# Reading the interface of a minibinder against a DUF3558 protein

The target was a DUF3558 domain-containing protein from Pseudonocardiaceae, possibly just one domain of it.

Target sequence: MDGRLRRTAPLAALVAGVFLLSACGGGDAASEETSKRLPEGNDACELLEQGAAATALGVSDVEVTPSGFQCDFRAVDGFAGANVIRGQAMDAMATGEEVDLEGTPGTRLEGAGESSCGVGVTLDPDDEAQQFAVIANSDTSDDAKDPCTLSDDVAQAVLNGLPE

Starting 72-residue minibinder: NILIEQIKELLKIAKEEGKKISIEIVEEIFQTLFIALLKEIKKAKKNKEKMKKIAVSLFVEYQQYMHEAYRR

The predicted pose of the binder on its target:
Amino acid sequence: MDGRLRRTAPLAALVAGVFLLSACGGGDAASEETSKRLPEGNDACELLEQGAAATALGVSDVEVTPSGFQCDFRAVDGFAGANVIRGQAMDAMATGEEVDLEGTPGTRLEGAGESSCGVGVTLDPDDEAQQFAVIANSDTSDDAKDPCTLSDDVAQAVLNGLPE
Amino acid sequence: NILIEQIKELLKIAKEEGKKISIEIVEEIFQTLFIALLKEIKKAKKNKEKMKKIAVSLFVEYQQYMHEAYRR
Repeated sequence: MDGRLRRTAPLAALVAGVFLLSACGGGDAASEETSKRLPEGNDACELLEQGAAATALGVSDVEVTPSGFQCDFRAVDGFAGANVIRGQAMDAMATGEEVDLEGTPGTRLEGAGESSCGVGVTLDPDDEAQQFAVIANSDTSDDAKDPCTLSDDVAQAVLNGLPE
Repeated sequence: NILIEQIKELLKIAKEEGKKISIEIVEEIFQTLFIALLKEIKKAKKNKEKMKKIAVSLFVEYQQYMHEAYRR
């Protein structure tokens, strides 16, 4: 392993198919210029519109329950739902498994059990306010949608509504 | 970990007391303790990965409480 400690040009990242000490090698023609940002404030309910939440959950309608930096989107009929959580320390639940949200990297949240699943998204590693998480649960029926699909679809719906 | 035990006790009491305890009070206390727990996890030297999974599990339990509480 070559111990190059200085940030170097992207060409060094190509040579380093076998090594990397720093994170600067991740800039090789990636879409890093197109980052999304959460609106200012701590209102999680503004991150996702009621209709978009219902569509992401695959239900006809949701009840929206605001609670500070978290917001519950819950099927009016049935038990499926998701909680959108924003702000500081949300990355503390991340376990490192990558989830692809149509080109935006998310991180799996493990420990949710069989009927729930979560995903965390860090939009700016240098700004603690620029992160959110979604923890969703499936309906109780045998043909209920997979809870990880639910959490990821809700997170995608959040991302789709964000300004760049 | 004291914060984990405090959250578990909060949710146990909230479920046992039912309508005798305010949903809004449970929300306030949970949010305060949960954020403190997440900050402690970020600083943890030992058991960090286990604590991450416990935090997710506690939030799921909280979601279940809230769902049941708002429907009663």

The starting design rested on two helices. Helix 2 ran from the target's S67 and F69 to its short helix at M90–M93. Helix 3 crossed the target's E110–A112 loop and a sheet bearing Q70, N83, I85 and I135.

All structures and outcomes here were computed, and none was tested by experiment. Each mutant was built on the running best and compared with it. Mutations always refer to the binder.

## 1. E24→K

E24, in helix 2, had no stable contact with the target. Reversing its charge was predicted to be tolerated, and the starting design remained the running best. Lysine found no partner either, which probably explains the indifference.

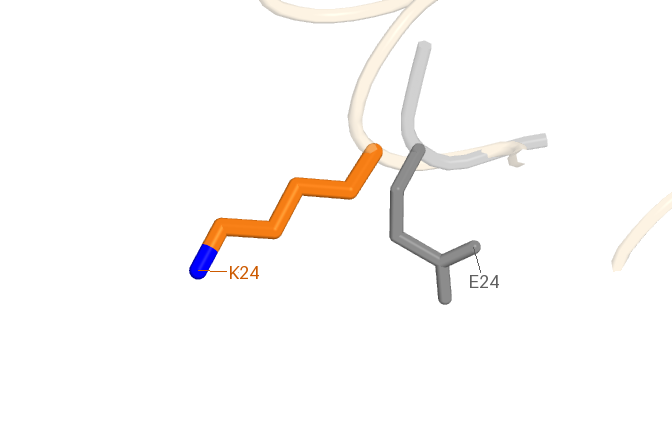
E24→K, with no target residue near enough to draw; in close-ups, old side chains are gray, new ones orange and target residues blue. Each close-up shows one of several predicted models, with close polar atoms joined by dashes; the discussion ignores those that don't recur across predictions.

## 2. F34→A

F34, in helix 2, lay against the target's M93. The calculation strongly disfavored alanine, and it was dropped. No reliable bound arrangement emerged. Losing so much hydrophobic bulk may have left a cavity at the interface or within the binder.

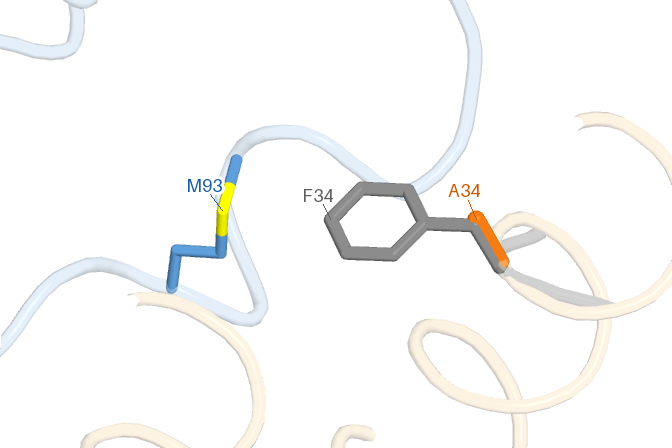
F34→A beside target M93, overlaid on the earlier pose.

## 3. I41→Y and E49→D

I41 in helix 2 rested on the target's A92, while E49 in helix 3 grazed its T95. The pair was predicted to be severely damaging and was discarded. The mutant could not be placed with confidence. Tyrosine may have crowded the target's helix, but neither mutation was tested alone.

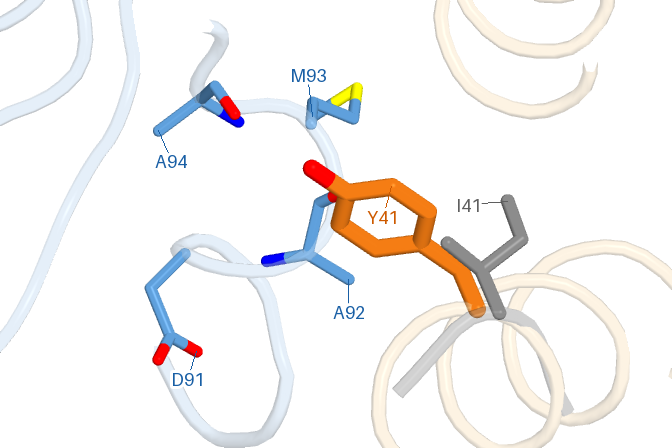
I41→Y near target D91–A94, overlaid on the earlier pose.

## 4. Q31→N

Q31, in helix 2, hydrogen-bonded to the target's S67, including its backbone, and packed against F69. Shortening it was predicted to be advantageous, giving a new running best.

N31 still engaged S67 and F69 and added a hydrogen bond to target Q70, although binder K39 lost one to Q88. An amide can both donate and accept hydrogen bonds, and the shorter one apparently fitted this site better.

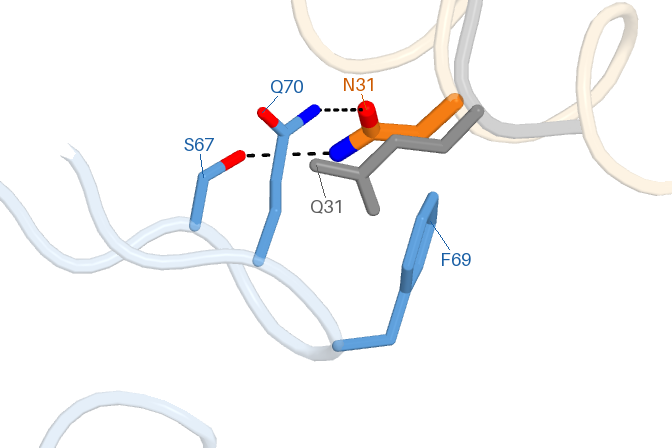
Q31→N among target S67, F69 and Q70.

## 5. I2→E and F59→Q

I2, in helix 1, had no lasting target contact. F59, in helix 3, covered the target's Q70, N83, I85 and I135. The calculation favored this mutant, and both mutations were carried forward.

Q59 hydrogen-bonded to Q70 while still packing on I85 and I135, and E2 stayed clear of the target. Binder Y62 gained a hydrogen bond to S67, and binder Q63 lost one to N83. Glutamine plausibly suited this half-polar patch, though its effect was not separated from that of E2.

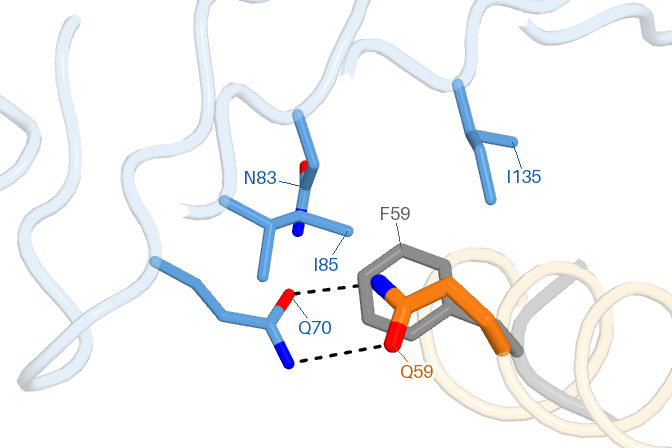
F59→Q against target Q70, N83, I85 and I135.

## 6. K39→N and Q63→Y

K39 in helix 2 contacted the target's Q88. Q63 in helix 3 packed on target N83 and I135 and hydrogen-bonded to the I135 backbone. These mutations were strongly disfavored by the calculation and set aside.

N39 only brushed A89. Y63 reached instead toward D72, R74, G81 and N137, bonding to the backbone of F79 and A80. The new contacts apparently did not compensate for the old, though either mutation could have been responsible.

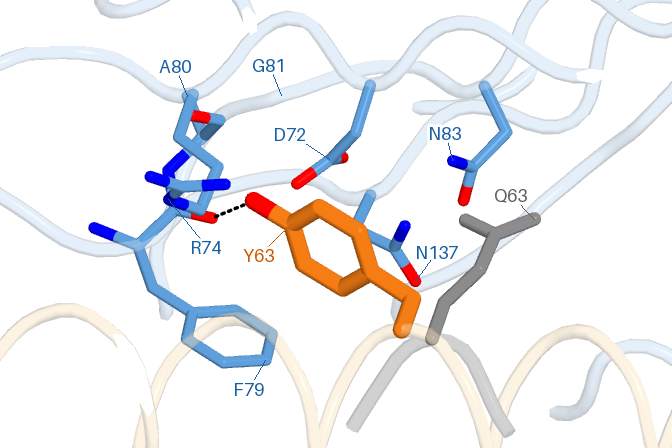
Q63→Y near target D72, R74, F79–G81, N83 and N137.

## 7. N31→V and E49→M

N31 hydrogen-bonded to the target's S67 and Q70 and lay on F69, while E49 skimmed target T95. The combination was predicted to be highly damaging and was not kept.

M49 packed on T95, but V31 made no stable contact, and binder I35, L38 and K39 each lost a packing partner. Valine's side chain cannot hydrogen-bond and may have loosened helix 2, although methionine could also have contributed.

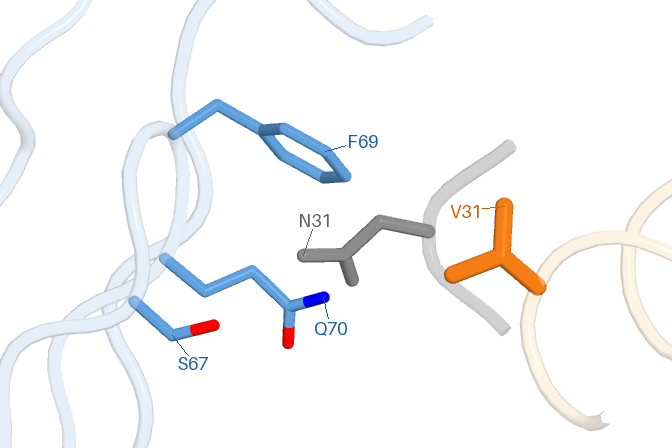
N31→V beside target S67, F69 and Q70.

## 8. L38→I and I41→E

In helix 2, L38 nestled against the target's A89, A92 and M93, and I41 also touched A92. The calculation heavily disfavored the pair, leaving the running best unchanged. No dependable complex was obtained. Isoleucine's different branching, or a new negative charge near target D91, could have spoiled this nonpolar contact.

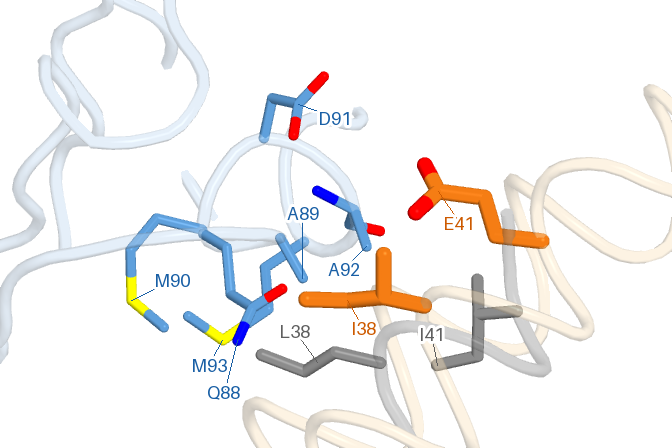
L38→I and I41→E along target Q88–M93, overlaid on the earlier pose.

## 9. E27→Q and I29→K

In helix 2, E27 packed against and hydrogen-bonded to the target's S67, whereas I29 had no persistent partner. This mutant was predicted to be advantageous and became the running best.

Q27 only grazed T65–S67, K29 made no stable contact, and binder Y62 lost its bond to S67. The contacts did not explain the gain. Making the binder less negative may have helped against an acidic target.

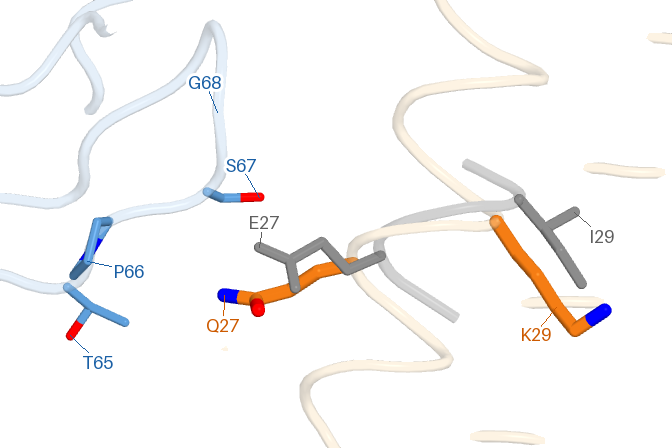
E27→Q and I29→K, with target T65–G68.

## 10. K42→D and A55→K

K42 in helix 2 formed a salt bridge with the target's D91 and packed on A89 and A92. A55 in helix 3 lightly touched target M93. The pair was predicted to be very damaging and was dropped.

The binding pose became uncertain. Aspartate could have repelled D91, and lysine could have crowded M93; the two effects were not separated.

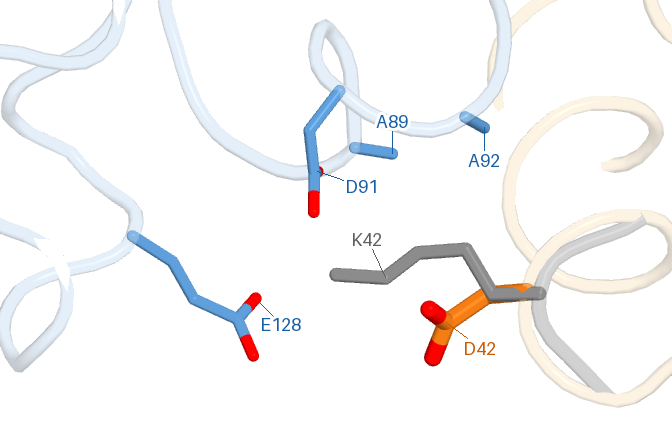
K42→D near target A89, D91, A92 and E128, overlaid on the earlier pose.

## 11. K42→I and Q59→N

K42 paired with the target's D91, while Q59 bonded to target Q70 and packed on I85 and I135. The calculation disfavored this mutant, so the running best stood.

I42 kept the packing on A89 and A92 but had no charge to offer D91. N59 bonded to Q70 and N83 but no longer reached I85. Either loss might have outweighed the extra hydrogen bond.

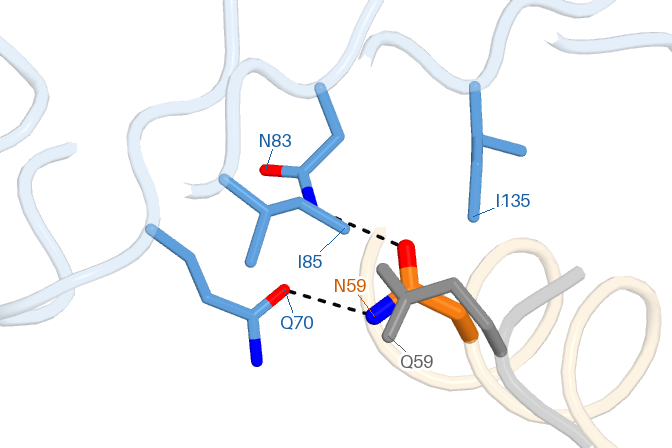
Q59→N among target Q70, N83, I85 and I135.

## 12. Y62→F

Y62, in helix 3, made only glancing contact with the target's S67, Q70 and N83. Removing its hydroxyl was predicted to be tolerated, and the running best was retained. F62 just brushed Q70, suggesting that the hydroxyl had contributed little.

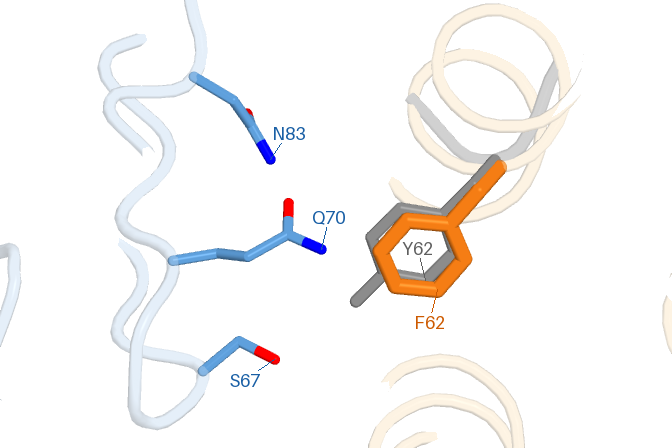
Y62→F near target S67, Q70 and N83.

## 13. N31→F

N31 linked the target's S67 and Q70 by hydrogen bonds while resting on F69. Phenylalanine was strongly disfavored by the calculation and was not adopted.

F31 still packed on F69, but the hydrogen bonds vanished, and binder K39 and K42 slipped off Q88 and A89. This single mutation suggested that packing could not replace the small amide's polar contacts.

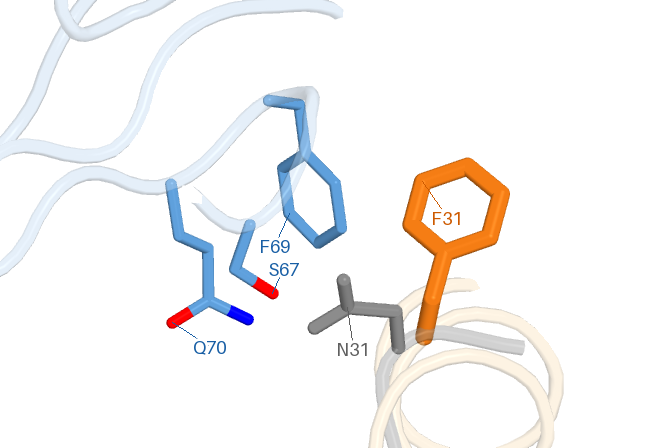
N31→F against target S67, F69 and Q70.

## 14. Q27→M and K52→Q

Q27 skimmed the target's T65–S67. K52, in helix 3, packed on target A92, M93 and T95 and bonded to the A94 backbone. The pair was predicted to be neutral and was not carried forward.

M27 packed on S67, while Q52 bonded to the A92 backbone and still touched T95. One backbone bond may have substituted for another.

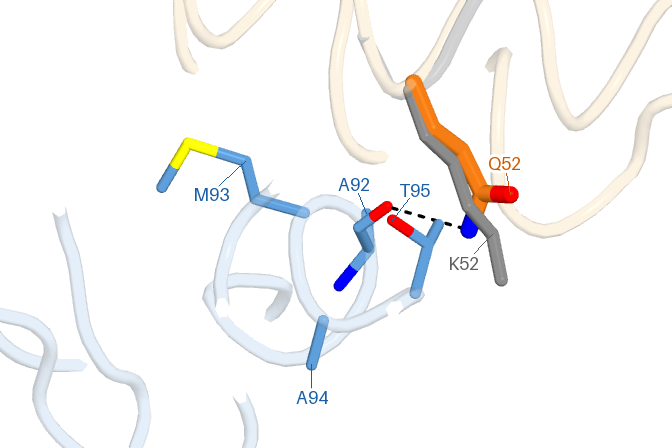
K52→Q beside target A92–T95.

## 15. Q63→L

Q63 lay on the target's N83 and I135 and hydrogen-bonded to the I135 backbone. Leucine was predicted to be damaging and was discarded.

L63 preserved both packing contacts but could not make the backbone bond. That loss was the likely cost, even though binder Q59 gained a bond to N83.

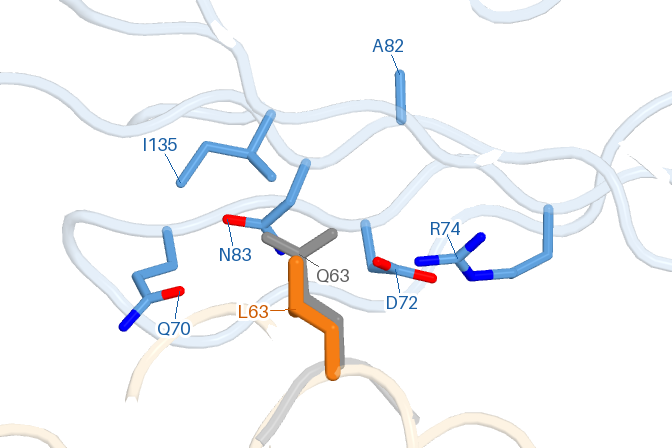
Q63→L near target Q70, D72, R74, N83 and I135.

## 16. S57→T

S57, in helix 3, scarcely touched the target's G111. Threonine was predicted to be tolerated, without displacing the running best. T57 bonded to the G111 backbone, and binder R71 to that of A75. Such peripheral bonds may add little, since water competes for them.

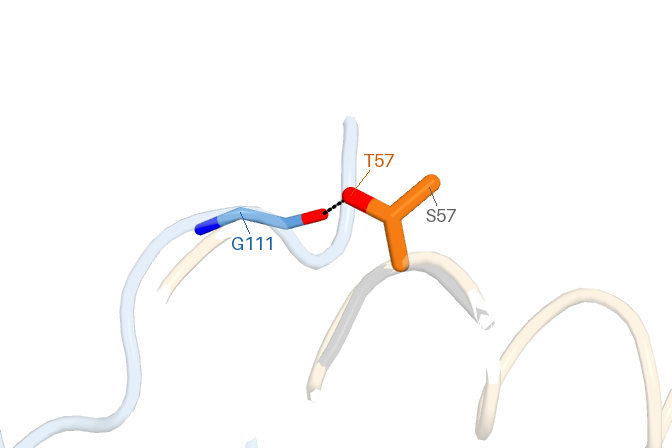
S57→T beside target G111.

## 17. K50→E

K50, in helix 3, had no stable partner on the target. The calculation neither favored nor disfavored glutamate, and lysine stayed. E50 also made no contact, so charge here seemed to matter little.

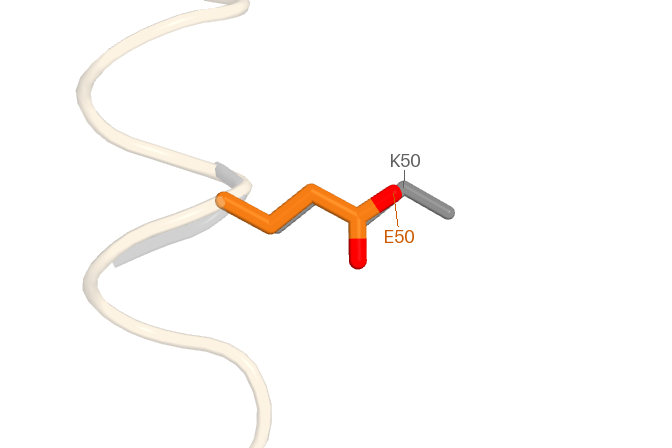
K50→E, with no target residue near enough to draw.

## 18. F30→L and V56→L

F30 in helix 2 grazed the target's Q70. V56 in helix 3 sat between target M93 and the E110–A112 loop. These mutations were predicted to be severely damaging and were dropped.

No convincing bound structure was found. L56 may have overfilled a tight site, or losing the F30 ring may have disturbed the binder's own packing.

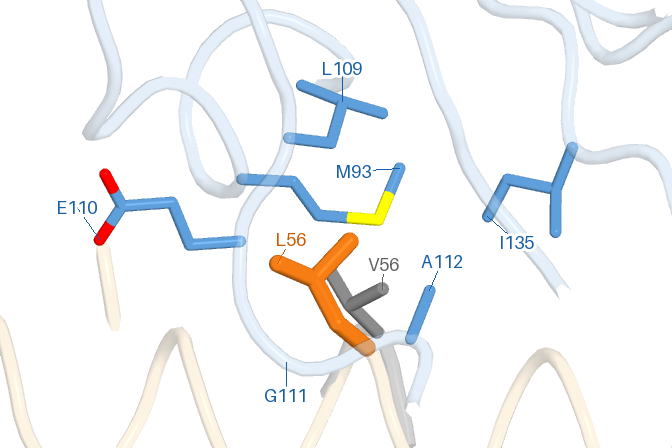
V56→L among target M93, L109–A112 and I135, overlaid on the earlier pose.

## 19. F34→I and I35→L

In helix 2, F34 packed on the target's M93 and I35 on its F69. The pair was predicted to be tolerated, and the running best did not change.

L35 kept the F69 contact, while I34 left M93 and only brushed F69 and Q70. Given the result with alanine, position 34 seemed to need hydrophobic bulk more than a ring or the M93 contact itself.

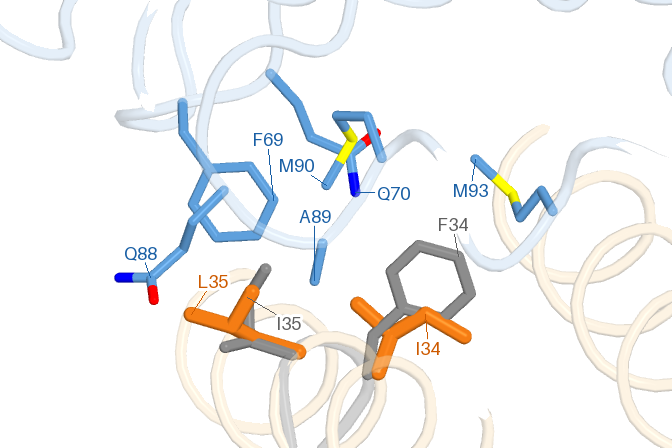
F34→I and I35→L near target F69, Q70, Q88–M90 and M93.

## What the target wants from a binder

The best design overall was mutant 9, carrying I2→E, E27→Q, I29→K, Q31→N and F59→Q. The calculation strongly favored it over the start and modelled its interface with confidence.

Final sequence: NELIEQIKELLKIAKEEGKKISIEIVQEKFNTLFIALLKEIKKAKKNKEKMKKIAVSLQVEYQQYMHEAYRR

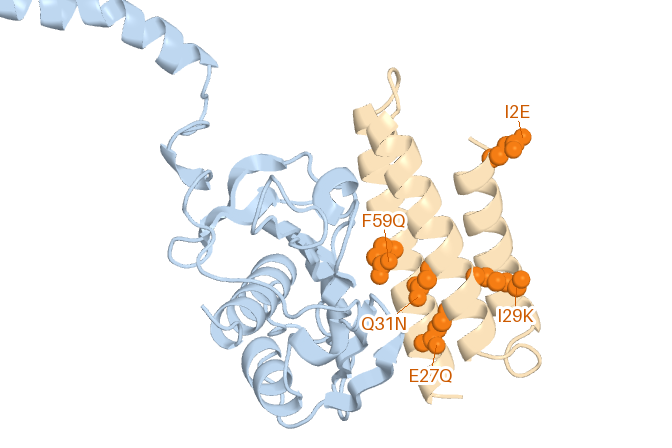
The final complex, with the target pale blue, the binder pale orange and side chains that differ from the start as orange spheres.

The predictions favored amides facing the target's polar sheet. Single mutations supported asparagine at binder position 31, bonding to target S67 and Q70, and glutamine at 63, bonding to the I135 backbone. Glutamine at 59, spanning target Q70, I85 and I135, was favored as part of a pair.

Around the target's A89–M93, the favored designs kept a sizeable hydrophobic residue at binder position 34, along with L38, I41 and V56, while K42 paired with target D91. Apart from position 34, this evidence came from double mutants. Binder positions 24, 50, 57 and 62 tolerated the changes tried.

The predictions argued against nonpolar replacements at binder positions 31 and 63 and against alanine at 34. Less certainly, they also disfavored extra bulk near the target's M93 and negative charge beside its D91.